# Fitting a helical minibinder to a DUF3108 protein

An oily protein surface poses a problem of shape: nonpolar side chains must cover it without crowding each other or stranding polar groups away from water. The target here, a DUF3108 domain-containing protein from the Bacteroidota/Chlorobiota group, presented such a surface across its helices, strands and loops.

Target sequence: MRTRRPFLRLLATALLTPFLIAGVGAGDDSSAMRYVPNDAFGFGEYLEYNVGYKFISAGKASFTVGKEPVTVNGRKCYDIRFDVASLKSLEFLYKVRDRYRTIVDIDGVFPWKFEQHIREGGFSKDFTASFDQVTHSAVTTEGTFPIPPFVHDIVSAFYYIRTFDLKKYKAGDVIYLQNFFDRETHDLQVKVLGRQKVTVEAGAFNCVVIEPIIKSGGLFKSEGRILIWLSDDDRKIPVKVSTKILIGSIDAELTSYKGLRGPLTGRTGDE

Starting binder, with three helices and 76 residues: DDEERREELRELLKELARALREARRAMRRASSGGSDYEFYYYIIYSLQFLAAIVAAALRELGDDPDLIERVKEALR

A model of the two together, with the target as the first chain:
């Protein structure tokens, strides 16, 4: 049945949230690119996660920023990958091999290109998008669609929110983003919930807790609720991501990191 | 230790099985092609995936091969 395939992405959904930008980009000159200061991430950053359900490990995920720039439309870009793989012990029942790639403008922190290669059980999907920042359209394998200026894909938005000065945000504050996925642009509110210390395999961290609010998941409001713990420092690395489901949650917890742009001052001392 | 983990996983599998039965019952009551039918279809699929994760964990702990085969059949 046609409707059975769109929901094979539980592991990838646990780590990715739809993001949107404020649509009042009418003030943006389509011929002039924005500048976004970024002290959070850079070339060679690698973050690795265990993906699990309750105390059960189900898979691994990683975010990788390439060591060298790539050039798109004469501009220097980050080559960012997000990979999800199920553990071999699960593969006798269900195999996951998902790969995402986004080519993100270094100066403006917005994507030029996005790729999605999904392999989940018997389900397979390949998707590409080129974001035309002059004509404001996404040219994709599924057609051409209008977009606001500097729209994000589901991977680039994770990196973009790290450029925010989260020290200025307190519980109840909202960040507004726009994100392109599933053939259209979605509005997203990212609520700041507060600060919390979290211990994961990679260490103990003081974190800022955020919640992307997903409109289209509203039938079970408790199901699909996503919480993200970002290190409370200039790196703002995702330390933990939790997706609420009908029974429990699917959690991604940081296991290792390397190539950080600078100090990880949100990490507390080892015990 | 391993027996405590196996028992915990078996209890979780029972909870998932109960939720699956309730969701399937609800889907049968919903009109085909309606939004409720689509919703319960997705719930059922998610619960089947979680059952696969629990079954994989039980297999790693050396649990009953007949249980694993029953789960594979239920996930079909």
């Amino acid at each position: 049945m046609r409707t059975r395939r769109p929901f094979l992405r539980l592991l990838a959904t646990a780590l990715l949230t739809p993001f949107l930008i404020a649509g009042v980009g009418a003030g943006d000159d389509s011929s002039a690119m924005r500048y976004v200061p970024n002290d959070a991430f850079g070339f060679g950053e690698y973050l690795e996660y265990n993906v699990g359900y309750k105390f059960i490990s189900a898979g691994k995920a990683s975010f990788t920023v390439g060591k060298e720039p790539v050039t798109v439309n004469g501009r220097k870009c980050y080559d960012i990958r997000f990979d999800v793989a199920s553990l071999k012990s699960l593969e006798f029942l269900y195999k996951v091999r998902d790969r995402y790639r986004t080519i993100v403008d270094i100066d403006g922190v917005f994507p030029w290109k996005f790729e999605q290669h999904i392999r989940e059980g018997g389900f397979s999907k390949d998707f590409t998008a080129s974001f035309d920042q002059v004509t404001h359209s996404a040219v994709t394998t599924e057609g051409t669609f209008p977009i606001p200026p500097f729209v994000h894909d589901i991977v680039s938005a994770f990196y973009y929110i790290r450029t925010f000065d989260l020290k200025k945000y307190k519980a109840g504050d909202v960040i507004y983003l726009q994100n392109f996925f599933d053939r259209e642009t979605h509005d997203l509110q990212v609520k700041v919930l507060g600060r919390q210390k979290v211990t994961v395999e990679a260490g103990a961290f003081n974190c800022v807790v955020i919640e992307p609010i997903i409109k289209s998941g509203g039938l079970f409001k408790s199901e699909g609720r996503i919480l993200i713990w970002l290190s409370d420092d200039d790196r703002k690395i995702p330390v933990k991501v939790s997706t609420k489901i009908l029974i429990g949650s699917i959690d991604a917890e940081l296991t290792s990191y390397k190539g950080l742009r600078g100090p990880l001052t949100g990490r507390t001392g080892d015990e | 230790d391993d027996e405590e983990r196996r028992e915990e996983l078996r209890e979780l599998l029972k909870e998932l099985a109960r939720a699956l039965r309730e969701a399937r019952r609800a889907m049968r009551r919903a009109s085909s092609g309606g939004s409720d039918y689509e919703f319960y279809y997705y719930i059922i699929y998610s619960l089947q995936f979680l059952a696969a994760i629990v079954a994989a964990a039980l297999r790693e702990l050396g649990d009953d091969p007949d249980l694993i085969e029953r789960v594979k059949e239920a996930l079909r």

A script chose the swaps, and each trial was compared with the best design so far, called the template. All structures and binding effects were predicted in silico, and none was measured.

## Trial 1: Position 43

After the swap of isoleucine 43 to leucine, the binder was predicted to bind as before. In the binder's second helix, Ile43 had rested against target Phe220, whereas leucine only grazed target Leu246. Binder Tyr41 also left target Thr3. Moving the side chain's branch point brought no evident benefit, and the template stayed.

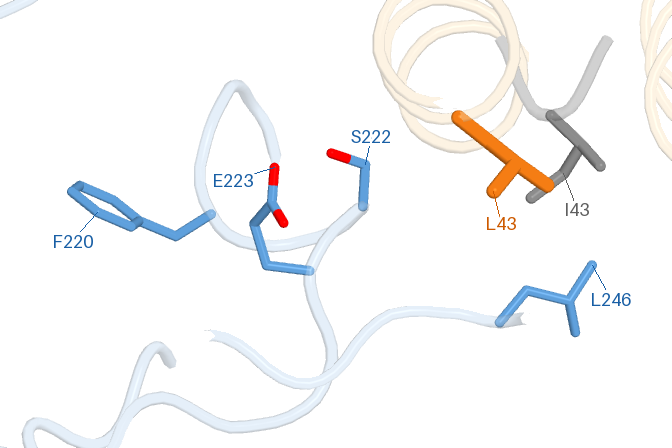
Isoleucine 43 to leucine near target Phe220 and Leu246, with the old side chain gray, the new one orange and target residues blue. Dashes in these pictures mark polar contacts in a single prediction; only those that persist from model to model count as bonds in the text.

## Trial 2: Positions 5 and 56

Following the swaps of arginine 5 to glutamine and alanine 56 to leucine, predicted binding was reduced. Arg5, in the binder's first helix, had brushed target Phe55, and Ala56, in the second, had sat against target Leu90. The variant could not be placed reliably on the target, so the cause remained unclear. Both swaps were dropped.

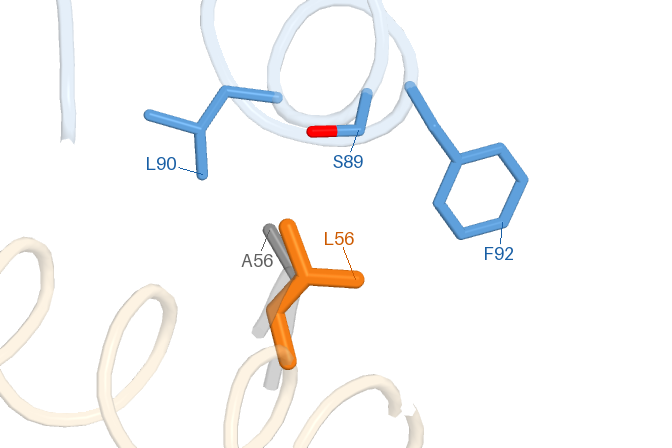
Alanine 56 to leucine beside target Ser89, Leu90 and Phe92.

## Trial 3: Positions 16 and 56

With leucine 16 to valine and alanine 56 to lysine, modelled binding held steady. Valine kept the first helix's contact with target Ile247. Lysine lay along target Ser89 and Leu90 and hydrogen-bonded to the backbone of target Ser57, so a long, flexible side chain apparently fitted here. The binder shifted, losing contacts with target Lys54 and Phe55, perhaps offsetting any gain. The template was unchanged.

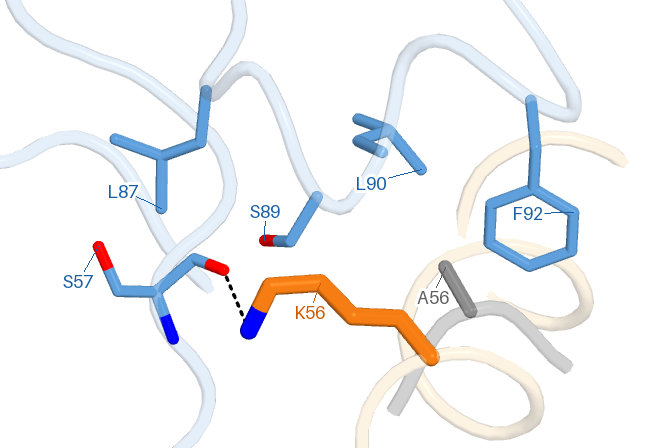
Alanine 56 to lysine near target Ser57, Ser89 and Leu90.

## Trial 4: Position 50

Should leucine 50 to methionine be adopted, the prediction ran, the target would be held more tightly. From the middle of the second helix, leucine had touched target Tyr53 and Ile245. Methionine kept both and reached target Ser249 and Ile250, probably because its unbranched chain could extend farther between them. The binder shifted, bringing its Ser46 against target Ile245 while its Glu8 and Leu9 left target Phe55. This became the template.

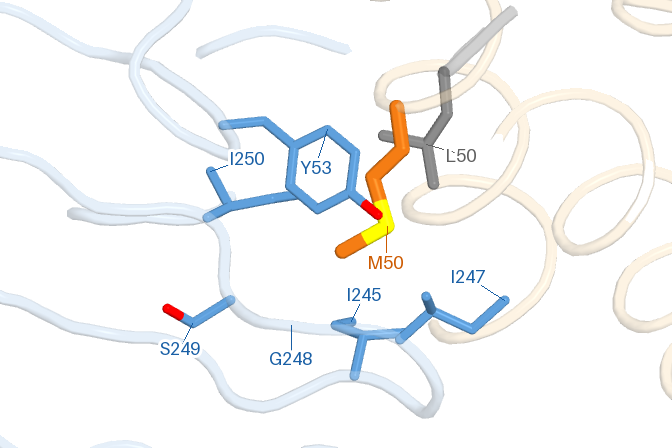
Leucine 50 to methionine among target Tyr53, Ile245, Ser249 and Ile250.

## Trial 5: Position 23

For alanine 23 to glycine, the predicted direction of binding was downward. This first-helix alanine had only skimmed target Phe220, yet the variant had no dependable placement. Glycine makes a backbone more flexible, so the cost may have come from a less stable helix. Alanine was retained.

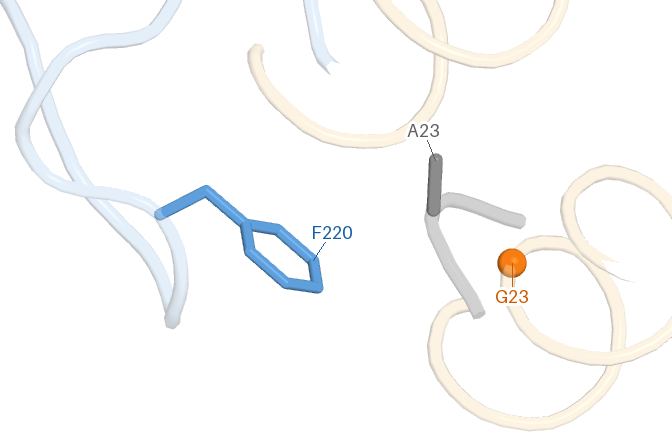
Alanine 23 to glycine near target Phe220.

## Trial 6: Positions 47 and 53

After leucine 47 to alanine and isoleucine 53 to phenylalanine, the binder was expected to bind far more loosely. Both sat in the second helix, Leu47 against target Ile245 and Ile53 against target Tyr53, Ile56 and Ala58. No trustworthy arrangement of the complex emerged. Alanine may have left a gap, or the rigid phenyl ring may have crowded the target's strand; the pair could not distinguish these possibilities. Neither was kept.

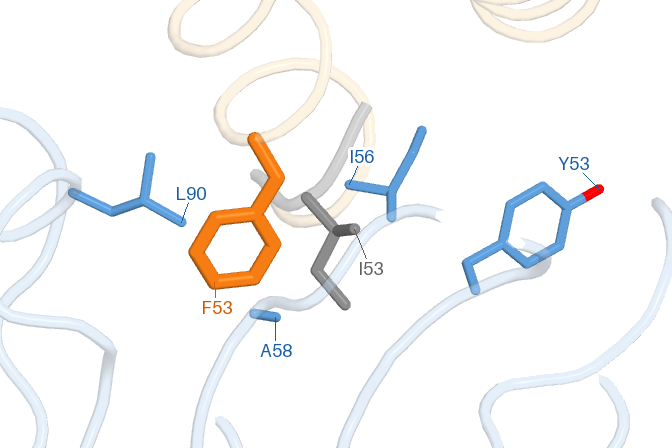
Isoleucine 53 to phenylalanine beside target Tyr53, Ile56, Ala58 and Leu90.

## Trial 7: Positions 46 and 75

Following serine 46 to threonine and leucine 75 to isoleucine, computed binding was enhanced. Threonine, in the second helix, kept serine's contact with target Ile245, and its extra methyl group plausibly suited that oily neighbor. In the third helix, Leu75 had grazed target Leu93, while isoleucine made no lasting contact. Neither swap could be credited alone, and both entered the template.

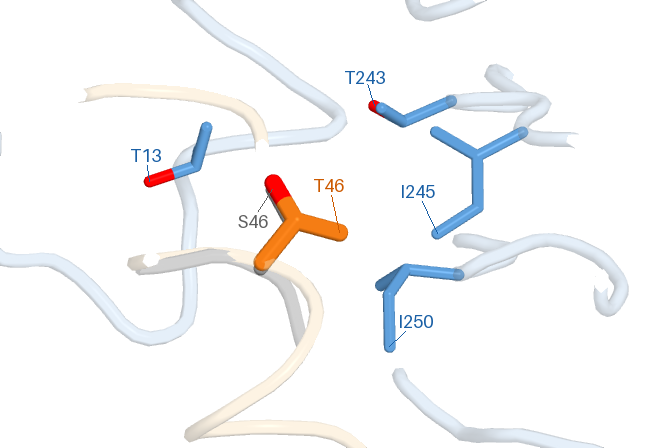
Serine 46 to threonine near target Thr243, Ile245 and Ile250.

## Trial 8: Position 63

With aspartate 63 to glutamate, predicted binding improved. This binder loop position had no stable contact with the target before or after, and the swap lengthened the side chain while preserving its charge. Binder Ala52 gained a contact with target Leu93, but the contacts offered no direct explanation. Glu63 was carried forward.

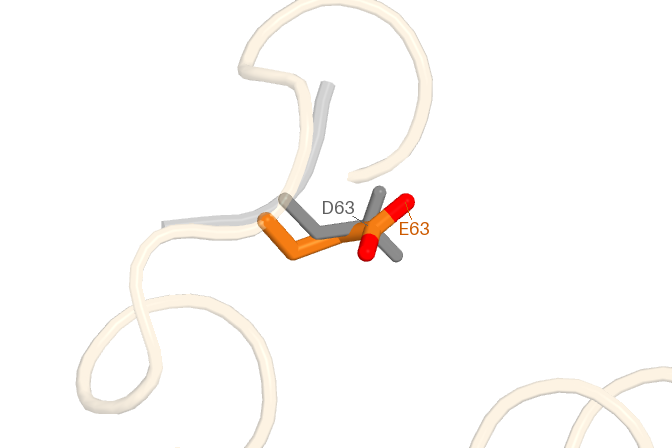
Aspartate 63 to glutamate, with no target residue close enough to be drawn.

## Trial 9: Position 69

Should glutamate 69 to asparagine be adopted, the target was expected to be held equally tightly. The third-helix glutamate had made no persistent contact, and the shorter, neutral asparagine just brushed target Phe92. Binder Lys72 also met that ring. These peripheral additions apparently mattered little, and the template stood.

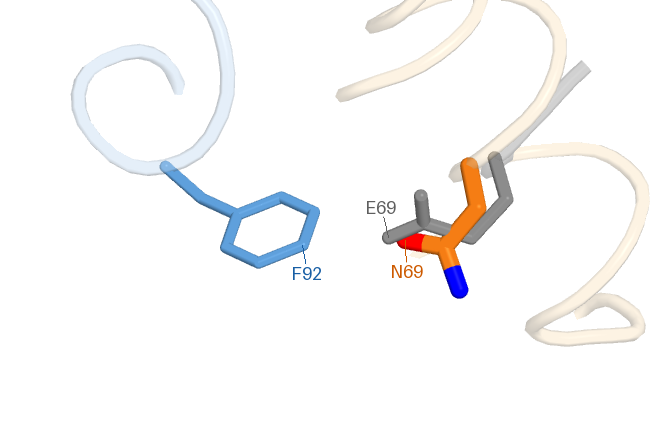
Glutamate 69 to asparagine near target Phe92.

## Trial 10: Position 39

For phenylalanine 39 to tyrosine, the computed direction of binding was upward. Early in the second helix, phenylalanine had lain against target Ser216 and Glu223. Tyrosine touched target Ile214, Ser216 and Lys221 and hydrogen-bonded to the backbone of target Glu223. A hydroxyl-bearing ring probably suited this partly polar edge, although binder Ala52 lost target Leu93. Tyr39 joined the template.

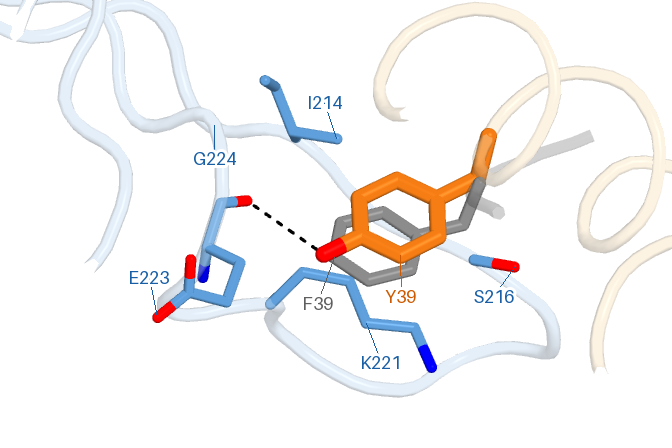
Phenylalanine 39 to tyrosine among target Ile214, Ser216, Lys221 and Glu223.

## Trial 11: Positions 45 and 53

After tyrosine 45 to arginine and isoleucine 53 to alanine, both in the second helix, the binder was predicted to bind tighter. Tyr45 had hydrogen-bonded to target Tyr94 and Glu120. Arginine formed a salt bridge, a pairing of opposite charges, with Glu120, leaned on target Phe123 and bonded to Tyr94 through its own backbone. Ile53 had touched target Tyr53, Ile56, Ala58 and Leu90, of which alanine kept only Ala58.

The binder shifted, regaining first-helix contacts with target Phe55 and Ile56 while its Ser35 lost hydrogen bonds to target Ser216 and Gly217. The charge pair, the extra room or both may have helped. The two swaps entered the template together.

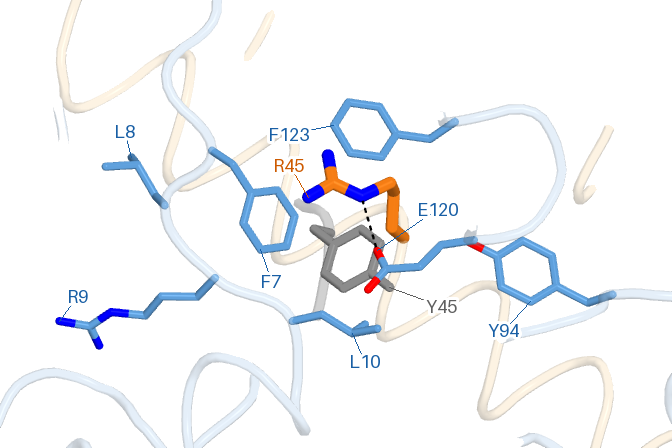
Tyrosine 45 to arginine near target Tyr94, Glu120 and Phe123.

## Trial 12: Positions 16 and 42

Following leucine 16 to valine and tyrosine 42 to alanine, modelled binding was essentially unaltered. Valine kept target Ile247 but lost target Tyr53, which binder Leu12 picked up. Tyr42, in the second helix, had covered target Arg9, Leu10 and Leu11 and hydrogen-bonded to the backbone of both leucines. Alanine gave all this up, suggesting that extensive contacts can contribute little overall. The template stayed.

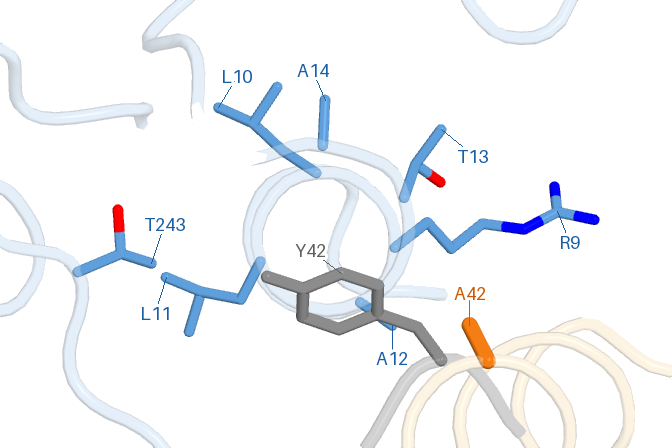
Tyrosine 42 to alanine beside target Arg9, Leu10 and Leu11.

## Trial 13: Position 45

With arginine 45 to proline, predicted binding weakened. Proline touched target Leu10 but lost the interactions with target Tyr94, Glu120 and Phe123. A new salt bridge from binder Glu15 to target Lys54 did not make up the difference. Proline lacks both a charge and a backbone amide hydrogen, so helix distortion may have added to the loss of the Glu120 pairing. Arg45 was retained.

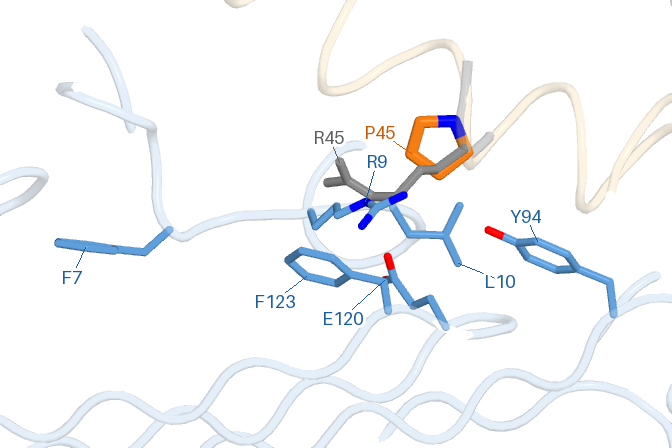
Arginine 45 to proline near target Leu10, Tyr94, Glu120 and Phe123.

## Trial 14: Positions 5 and 15

Should arginine 5 to lysine and glutamate 15 to aspartate be adopted, the model held, the target would be gripped equally tightly. Both first-helix swaps preserved charge. Lysine lost arginine's contact with target Phe55, and aspartate grazed only target Ile247, where glutamate had also brushed target Tyr53. Those contacts seemed dispensable, and the template was unchanged.

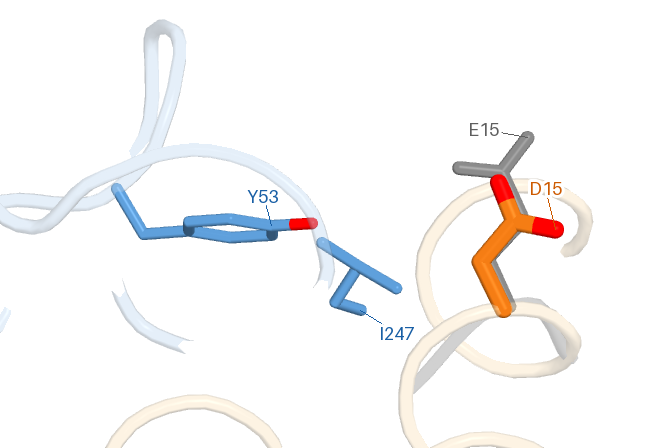
Glutamate 15 to aspartate near target Tyr53 and Ile247.

## Trial 15: Positions 5 and 71

For arginine 5 to tyrosine and valine 71 to isoleucine, predicted binding moved in neither direction. Tyrosine rested on target Phe55 as arginine had, so pairing aromatic rings offered no evident advantage. Position 71, in the third helix, made no sustained target contact with either side chain. Neither swap was kept.

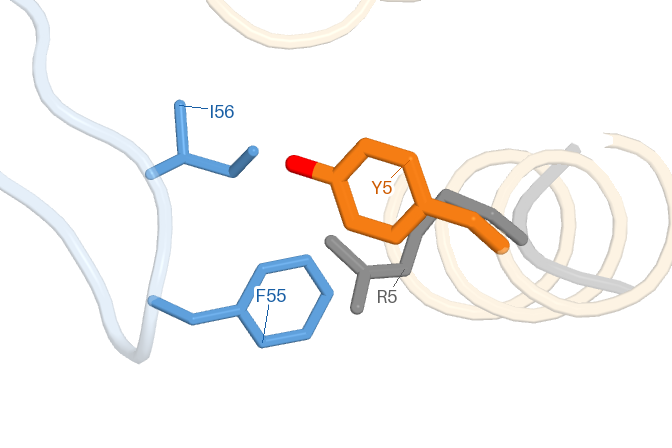
Arginine 5 to tyrosine beside target Phe55 and Ile56.

## Trial 16: Position 72

After lysine 72 to arginine, the binder was expected to bind as before. Arginine kept the third helix's contact with target Leu93 and added a hydrogen bond to the backbone of target Phe92. Such a bond may merely replace one made with water. The template kept lysine.

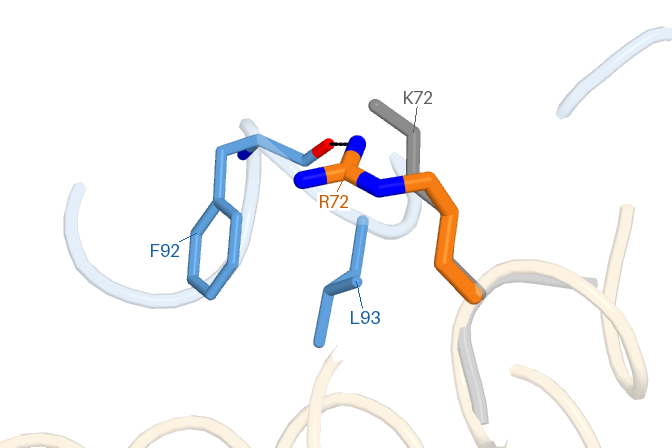
Lysine 72 to arginine near target Phe92 and Leu93.

## Trial 17: Position 16

Following leucine 16 to valine on its own, computed binding was unaltered. Valine retained both target Tyr53 and Ile247, while binder Leu12 traded target Phe55 for Tyr53. As in the paired trials, the smaller nonpolar side chain appeared sufficient, but it was not adopted.

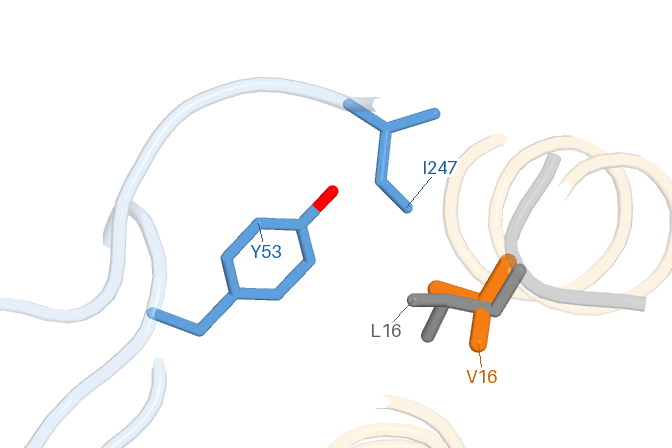
Leucine 16 to valine beside target Tyr53 and Ile247.

## The resulting design

The best design was the template from trial 11, which carried Tyr39, Arg45, Thr46, Met50, Ala53, Glu63 and Ile75. It was predicted to bind far better than the starting binder, with a confidently modelled interface.

Final sequence: DDEERREELRELLKELARALREARRAMRRASSGGSDYEYYYYIIRTLQFMAAAVAAALRELGEDPDLIERVKEAIR

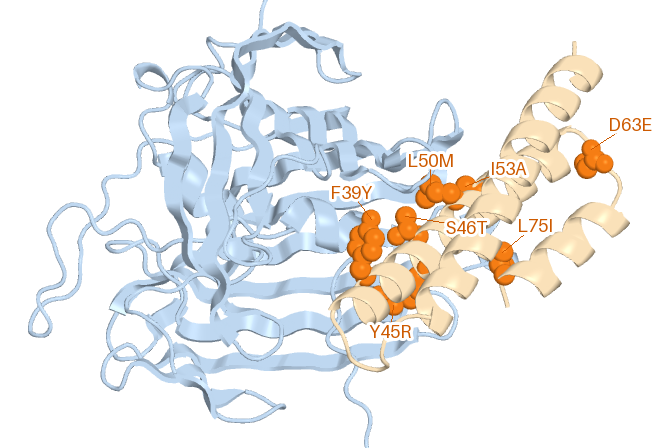
The final complex, with the target pale blue, the binder pale orange and side chains that differ from the start as orange spheres.

## What the target wants

The predictions favored a largely nonpolar second helix as the center of the interface. Flexible Met50 lay against target Tyr53, Ala58 and Ile250, and Phe49, never varied, covered target Leu90, Tyr94 and Val96. Binder Thr46 and Leu47 met target Ile245 and Ile247, respectively, and little Ala53 faced target Ala58, though these choices were tested only in pairs. On the flanks, binder Leu9, Leu12 and Leu16 covered target Tyr53 to Ile56 and Ile247, while the third helix met target Phe92 and Leu93.

Among polar groups, the predictions favored binder Arg45 opposite target Glu120, introduced together with Ala53, and tyrosine at 39, which ended up against target Arg225 after the binder shifted. Glu63 was preferred for reasons the contacts left unexplained.

They argued against glycine at binder position 23, proline at 45, Ala47 combined with Phe53, and Gln5 combined with Leu56. Extra hydrogen bonds from positions 56 and 72 brought no net predicted gain, and even Tyr42 appeared expendable, so contacts were best judged by how the whole design fared.